Scientist: The target is a bacterial macro domain-containing protein: MFHIGRARVRILMGDVSEQDTDAIAIAANDRLWMSGTIANAVKQKAGEDVETLAMKQGPAPIGSVVVTDGGGLSAKFLMHVVIMGQDIKTSYDNIKEGVISLVRKSDELGLASISMPALGTDVAKFPAHEAAKSIIDGIIDSLLDAENIREIRIVLRNEGIYKTFVQEFERQFSR

The starting design is a 76-residue minibinder: GKDKILPVKLGGNNFRARVFKDKILVFEVNEKGDLSLVAVVYLDPDKTFTDQELIDKAKAEIKRVAGQVQKWIDEQ

A model of the two together, with the target as the first chain:
Amino acid sequence: MFHIGRARVRILMGDVSEQDTDAIAIAANDRLWMSGTIANAVKQKAGEDVETLAMKQGPAPIGSVVVTDGGGLSAKFLMHVVIMGQDIKTSYDNIKEGVISLVRKSDELGLASISMPALGTDVAKFPAHEAAKSIIDGIIDSLLDAENIREIRIVLRNEGIYKTFVQEFERQFSR
Amino acid sequence: GKDKILPVKLGGNNFRARVFKDKILVFEVNEKGDLSLVAVVYLDPDKTFTDQELIDKAKAEIKRVAGQVQKWIDEQ
Repeated sequence: MFHIGRARVRILMGDVSEQDTDAIAIAANDRLWMSGTIANAVKQKAGEDVETLAMKQGPAPIGSVVVTDGGGLSAKFLMHVVIMGQDIKTSYDNIKEGVISLVRKSDELGLASISMPALGTDVAKFPAHEAAKSIIDGIIDSLLDAENIREIRIVLRNEGIYKTFVQEFERQFSR
Repeated sequence: GKDKILPVKLGGNNFRARVFKDKILVFEVNEKGDLSLVAVVYLDPDKTFTDQELIDKAKAEIKRVAGQVQKWIDEQ
């Protein structure tokens, strides 16, 4: 567990679609159609119309966040973090900007908690080490200013990615 | 280069400044040795700074946010 101002960041093994935080985030492209293992698991739980509702808000700029109702999720909101265009490629900068926008938008909505996966590693195949650096840098650059957020969960599907995220946080937080 | 870790003592409280090329992460250290990130100072990555300059930048930011830092501590 990592403390940043009044908030805590937890790194967990699990399924982001099952989290009971106020919001759940997923990686999105700039036209908001949903594909990949994580997005499909979320769509199955939220309801199949969530993709149509998200796409009605598109196109959206890379680095922005589109919000839809959580539907059947335990979370109140689904946060579509736009980190790629139609080429389905992302970068350190795109992921970091997306995370900053996610934190700020969630705080603007008055949310106390967010869950996110390893944004960029599923569909876009962005390397886990670079995704971890980008996501953690984005959290550090945005979370100190948050008024409402008290918890961020980083929820990871496999042990390799989990260890990568723990190592990057420990590198920056050096105990 | 190598990340620097600089101890920062201010008003009887212990802080740790973790220095990167483009920023300083400022942690408060509690009596158990636990770290809490309380401030970030952004640096021009094209400039070099002495250790004392980095410590002074960390102290200035701690002083600027001091009321906010105490509030975060009390909420733990």

How does it sit on the target?

Colleague: The structures are models, so every effect on binding is a prediction rather than a measurement. Binder strand 4 pairs with the target through backbone hydrogen bonds from L37 to target H3 and G5, while the leucine side chain lies among target I4, I140, L144 and F173. Binder R18, F20, L25, F27 and L35 line the target's C-terminal stretch, R171 to R175. Binder K23 and Y42 meet target D137 and D141, and W72, on the binder's helix, rests against target G5 and R6.

Scientist: What happens in a trial combining K23→N, L35→M, S36→A and L37→V?

Colleague: The variant is predicted to bind far worse than the start. It removes the charge that pairs with target D137 and alters strand 4 where it meets target R175, H3 and the hydrophobic patch around I140. No reliable pose emerges, and this trial cannot apportion the blame.

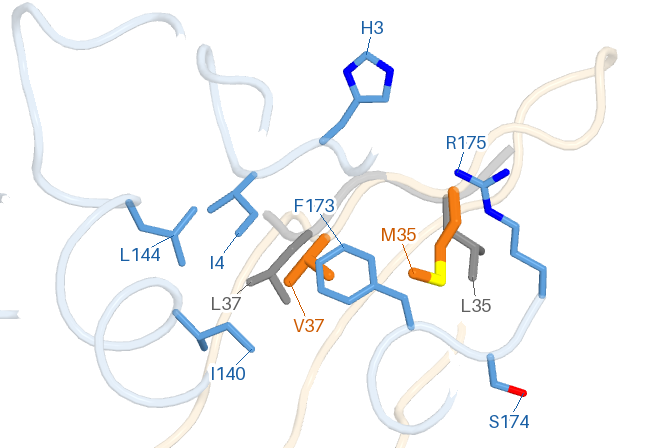
L37→V and L35→M are overlaid on the earlier pose, with old side chains gray, new ones orange and target residues, including I140, F173 and R175, blue. Throughout, dashed lines are the polar contacts of just the one model drawn; the discussion ignores those that don't recur across predictions.

Scientist: What about Q68→Y, on the helix?

Colleague: It is inferior by the score, so the start remains the running best. Neither the glutamine nor the larger tyrosine keeps a steady contact with the target, which leaves the result unexplained.

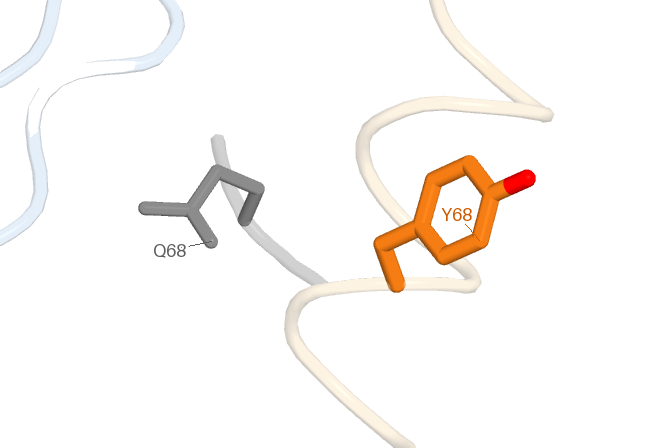
Q68→Y is shown with the old binder laid onto the new pose and no target residue near enough to draw.

Scientist: And F27→Q, in strand 3?

Colleague: That mutation is computed to be unfavorable and is dropped. The phenylalanine lies against target F173, whereas glutamine hydrogen-bonds to that residue's backbone. Binder G33 also gains a backbone hydrogen bond to target R175, but these polar contacts apparently do not repay the lost aromatic packing.

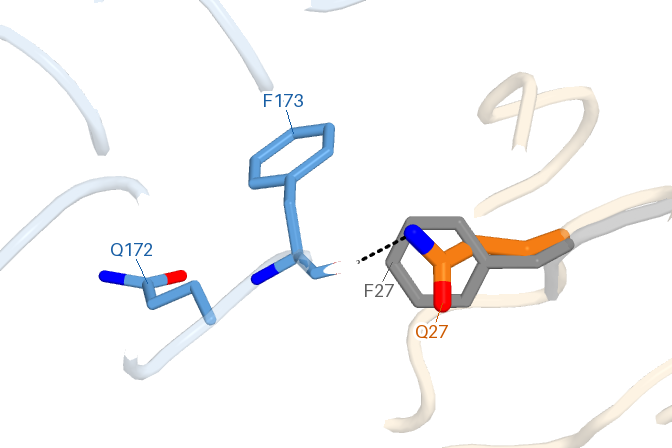
F27→Q is shown beside target Q172 and F173.

Scientist: How do F20→L, F27→L, L35→Q and S36→D fare together?

Colleague: They are far inferior by the score and are discarded. The rings that meet target Q172 and F173 are gone, the leucine beside target R175 turns polar, and a charge appears near target H3 and G5. Lost nonpolar packing is a plausible cause, though there is no dependable pose to check it against.

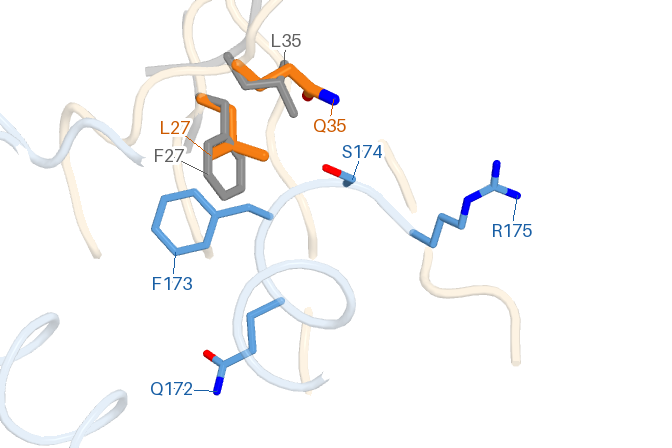
L35→Q and F27→L appear with target Q172, F173, S174 and R175.

Scientist: What does L37→V do alone?

Colleague: Predicted binding is far worse, and the start stays. Leucine reaches target I4, I140, L144 and F173, while the valine variant cannot be placed with confidence. Valine is shorter and branches next to the backbone, so it probably cannot fill that patch. This mutation could by itself account for the first trial's loss, although that does not clear the others.

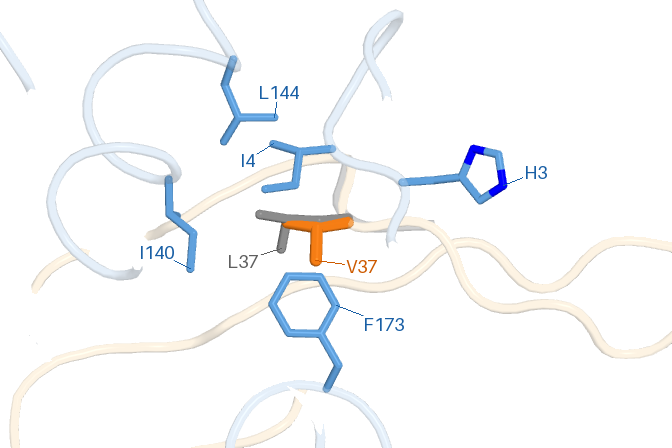
L37→V is shown among target H3, I4, I140, L144 and F173.

Scientist: And next door, S36→T?

Colleague: This one is computed to be favorable and becomes the running best. Serine only grazes target H3 and G5, but threonine settles against both. Its extra methyl group likely supplies that packing, and its preference for strands may steady the pairing.

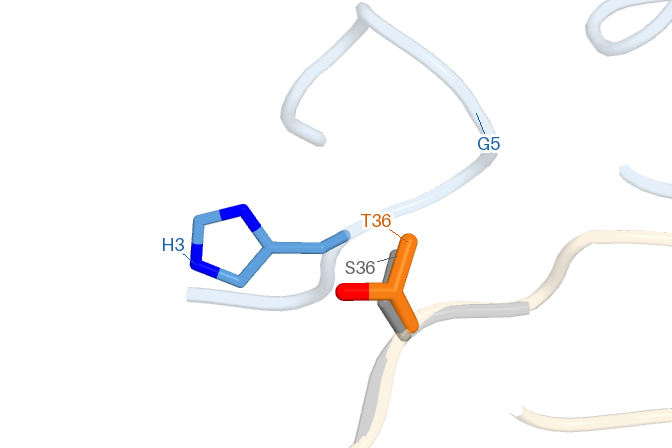
S36→T appears next to target H3 and G5.

Scientist: With T36 in place, what comes of D3→S, L37→I, A39→L and E75→D?

Colleague: The combination is predicted to bind far worse and is set aside. Beforehand, binder D3 and A39 just brush target R171 and L144, respectively, L37 fills the hydrophobic patch, and E75 forms a salt bridge with target R6. Afterward there is no trustworthy pose. Isoleucine branches as valine does, which makes it a suspect, but a bulkier residue 39 or a shorter acid at 75 could also contribute.

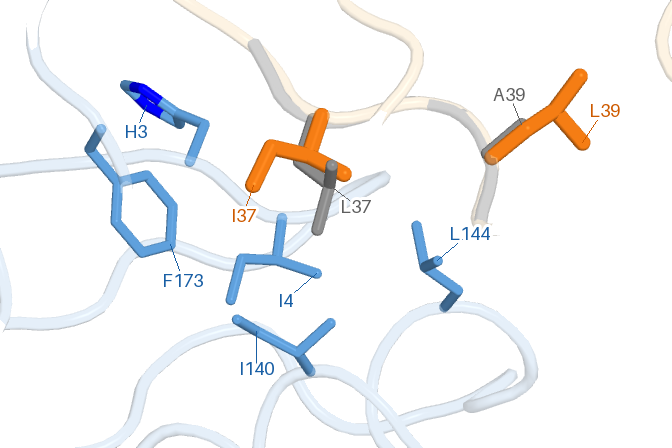
L37→I and A39→L are shown with target H3, I4, I140, L144 and F173.

Scientist: What about K2→P, R16→E, R18→H and W72→V?

Colleague: That set is superior by the score, and all four carry forward. On strand 2, binder R16 puts a positive charge near target R175, and glutamate turns that encounter into a salt bridge. Binder residue 18 trades a hydrogen bond to the backbone of target R171 for packing against R175. The loop proline lightly touches target R171 and S174, and binder K23 gains a hydrogen bond to target Q172. Valine, meanwhile, gives up the tryptophan's contacts with target G5, R6 and L144. The charge reversal is an attractive explanation, but it is not tested alone.

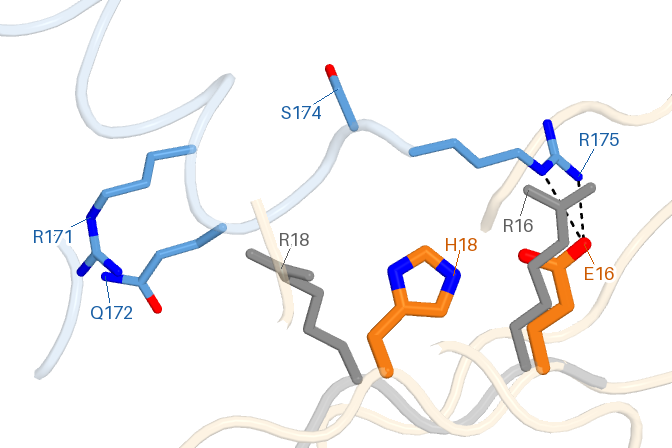
R18→H and R16→E appear beside target R171, Q172, S174 and R175.

Scientist: How does L37→W compare with that design?

Colleague: It is computed to be highly unfavorable, so leucine stays. Tryptophan still touches target I4, I140, L144 and F173, and the backbone bond to target G5 survives. However, the bond to target H3 disappears, as does the packing of binder T36 against H3 and G5. The large indole seems to pry the paired strands apart.

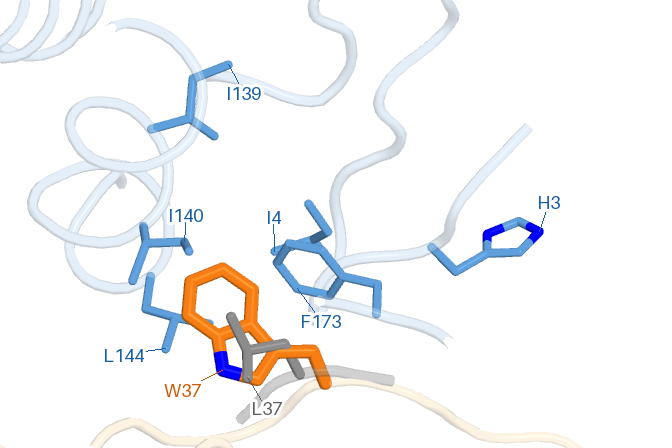
L37→W is shown among target H3, I4, I139, I140, L144 and F173.

Scientist: And G33→Y, also in strand 4?

Colleague: The score is about level, and glycine is retained. Either residue makes a backbone hydrogen bond to target R175. That bond needs no particular side chain, and the ring adds no steady contact.

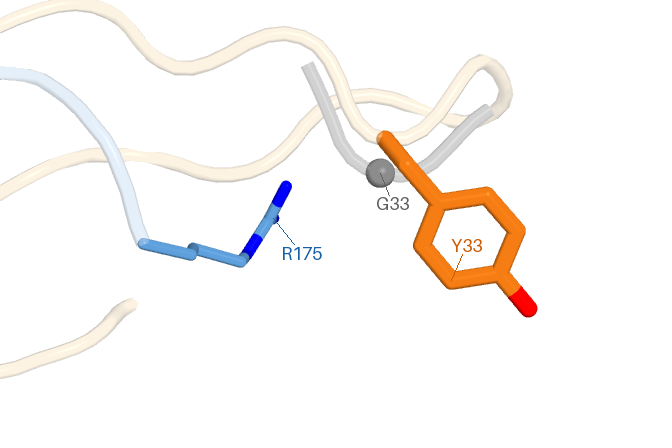
G33→Y appears near target R175.

Scientist: What does I5→E do in strand 1?

Colleague: The variant is predicted to bind worse and is not kept. Both side chains lie against target R175, but the glutamate forms no salt bridge with it. Isoleucine may better suit the nonpolar part of the arginine, or better support its own strand. Placing an acid near a base does not guarantee a pair.

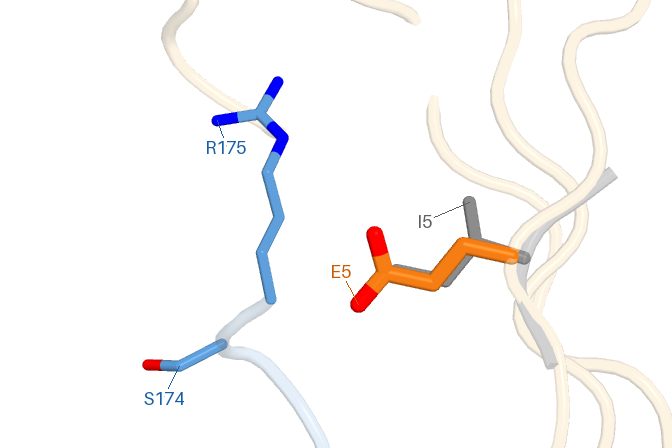
I5→E is shown with target S174 and R175.

Scientist: What about L37→F?

Colleague: It is predicted to bind better and becomes the running best. Like leucine, phenylalanine keeps the backbone bonds to target H3 and G5 and meets target I4, I140, L144 and F173. On the binder's helix, V72 now touches target G5, and K71 lies against target R6, though that brings like charges close. The flat ring probably fills the patch more fully without the disruption that tryptophan causes.

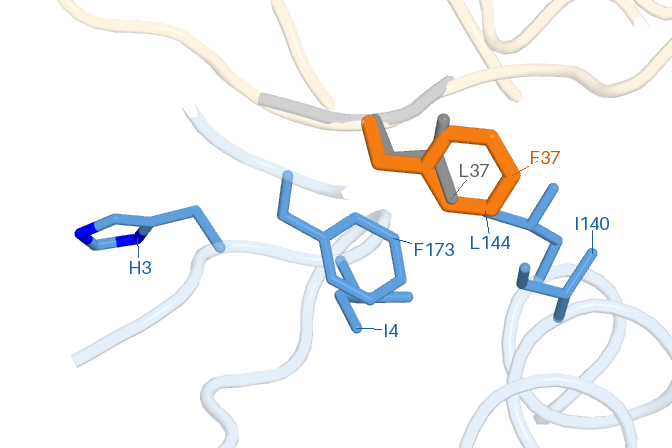
L37→F is shown among target H3, I4, I140, L144 and F173.

Scientist: How does a trial of H18→R, F20→M, L25→E and Y42→W turn out?

Colleague: By the score it is far inferior, and none of it carries forward. In the running best, H18 rests on target R175, F20 and L25 on target Q172, and Y42 hydrogen-bonds to target D141. The variant has no reliable placement. Losing the tyrosine hydroxyl or putting a charge into a packed surface could hurt, but the effects cannot be separated.

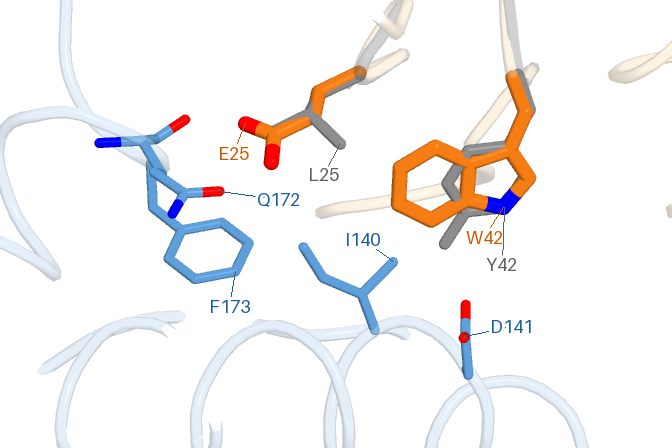
Y42→W and L25→E are overlaid on the earlier pose beside target I140, D141, Q172 and F173.

Scientist: And E28→L, in strand 3?

Colleague: The mutation is computed to be favorable and joins the running best. Neither residue has a lasting contact with the target, so the interface offers no explanation. An effect on the binder's own fold is possible.

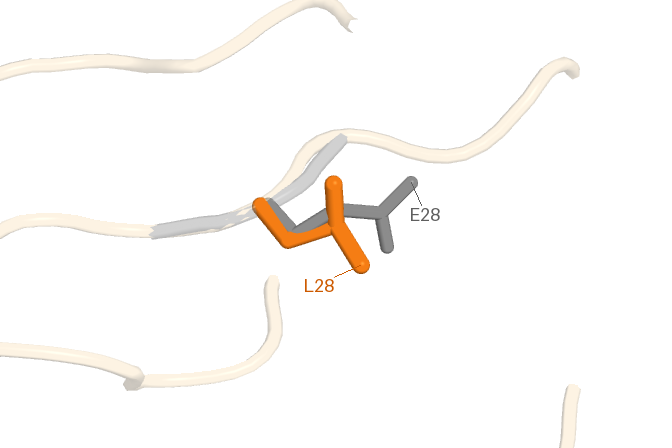
E28→L is shown with no target residue close enough to draw.

Scientist: What happens with E75→L, on the helix?

Colleague: Predicted binding is essentially unchanged, and glutamate stays. Leucine loses the salt bridge to target R6 but still leans against that residue, which suggests the charge pair adds little net benefit here.

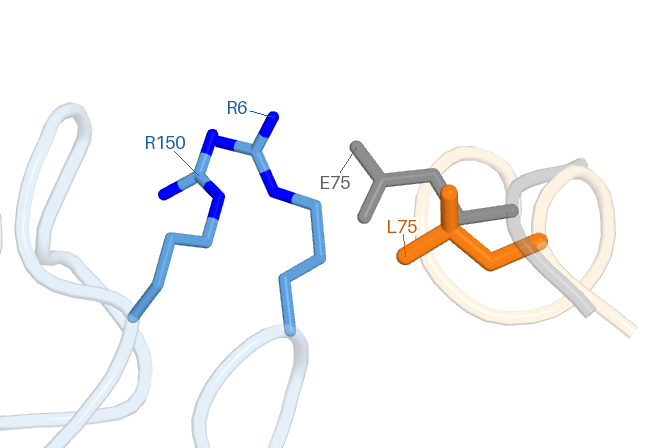
E75→L appears with target R6 and R150.

Scientist: And H18→F, in strand 2?

Colleague: It is computed to be roughly neutral, so histidine remains. Both rings lie against target R175, and phenylalanine also reaches target S174. Binder L25 gains contact with target I140, while binder L35 loses its contact with S174. The gains and the loss may simply cancel.

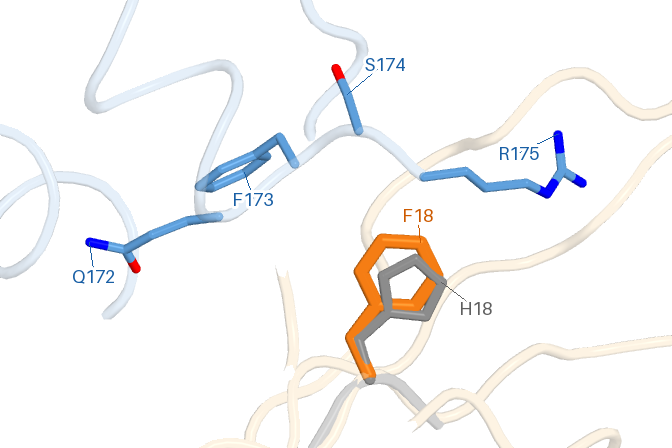
H18→F is shown beside target Q172, F173, S174 and R175.

Scientist: What about F27→Y?

Colleague: Tyrosine is inferior by the score and is not adopted. It preserves the packing against target F173 and adds a hydrogen bond to the backbone of target Q172, but binder L35 loses touch with target S174. Accommodating the hydroxyl may shift the target's tail. As with glutamine, a new hydrogen bond from this position comes with a poorer prediction.

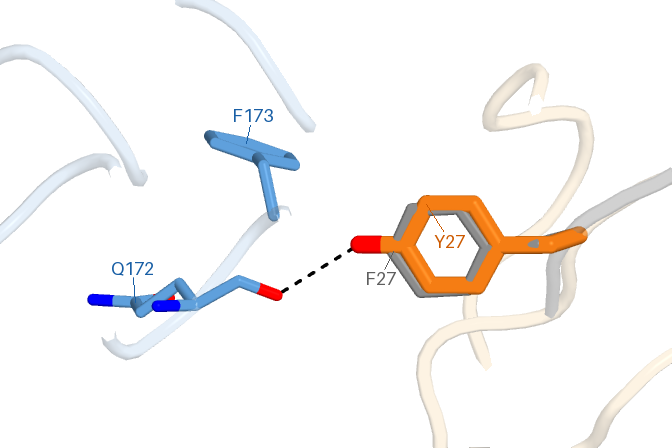
F27→Y appears beside target Q172 and F173.

Scientist: Which design is best overall?

Colleague: The one carrying K2→P, R16→E, R18→H, E28→L, S36→T, L37→F and W72→V. It is predicted to bind far better than the start, and its interface is modelled with confidence. Its sequence is: GPDKILPVKLGGNNFEAHVFKDKILVFLVNEKGDLTFVAVVYLDPDKTFTDQELIDKAKAEIKRVAGQVQKVIDEQ

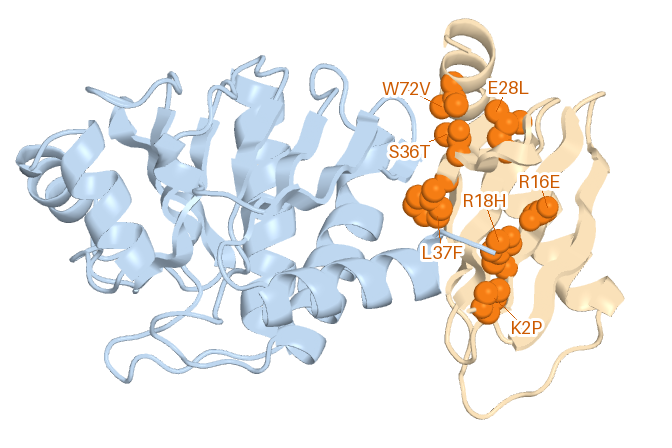
The final complex is shown with the target pale blue, the binder pale orange and the side chains that differ from the start as orange spheres.

Scientist: So what does this target want from a binder?

Colleague: The predictions favor a strand paired with target H3 and G5, with threonine at binder position 36 and a well-fitted hydrophobic residue at 37 facing target I4, I140, L144 and F173. Phenylalanine does best there and leucine next, while valine appears too short and tryptophan too bulky.

Along the target's C-terminal stretch, they favor phenylalanine at binder position 27 over glutamine or tyrosine, and isoleucine at 5 over glutamate. The best design also offers target R175 an acid at 16 and a ring at 18, although those arrive together with other mutations. It retains F20 and L25 against target Q172, K23 paired with target D137, and Y42 bonded to target D141, none of which is tested singly. Away from the interface, leucine at 28 and glutamine at 68 are preferred for unclear reasons, while positions 18, 33 and 75 tolerate the single mutations tried.

Above all, the predictions advise against disturbing the strand pairing, misfitting the hydrophobic patch, or adding polar groups where a plain aromatic ring already lies against target F173.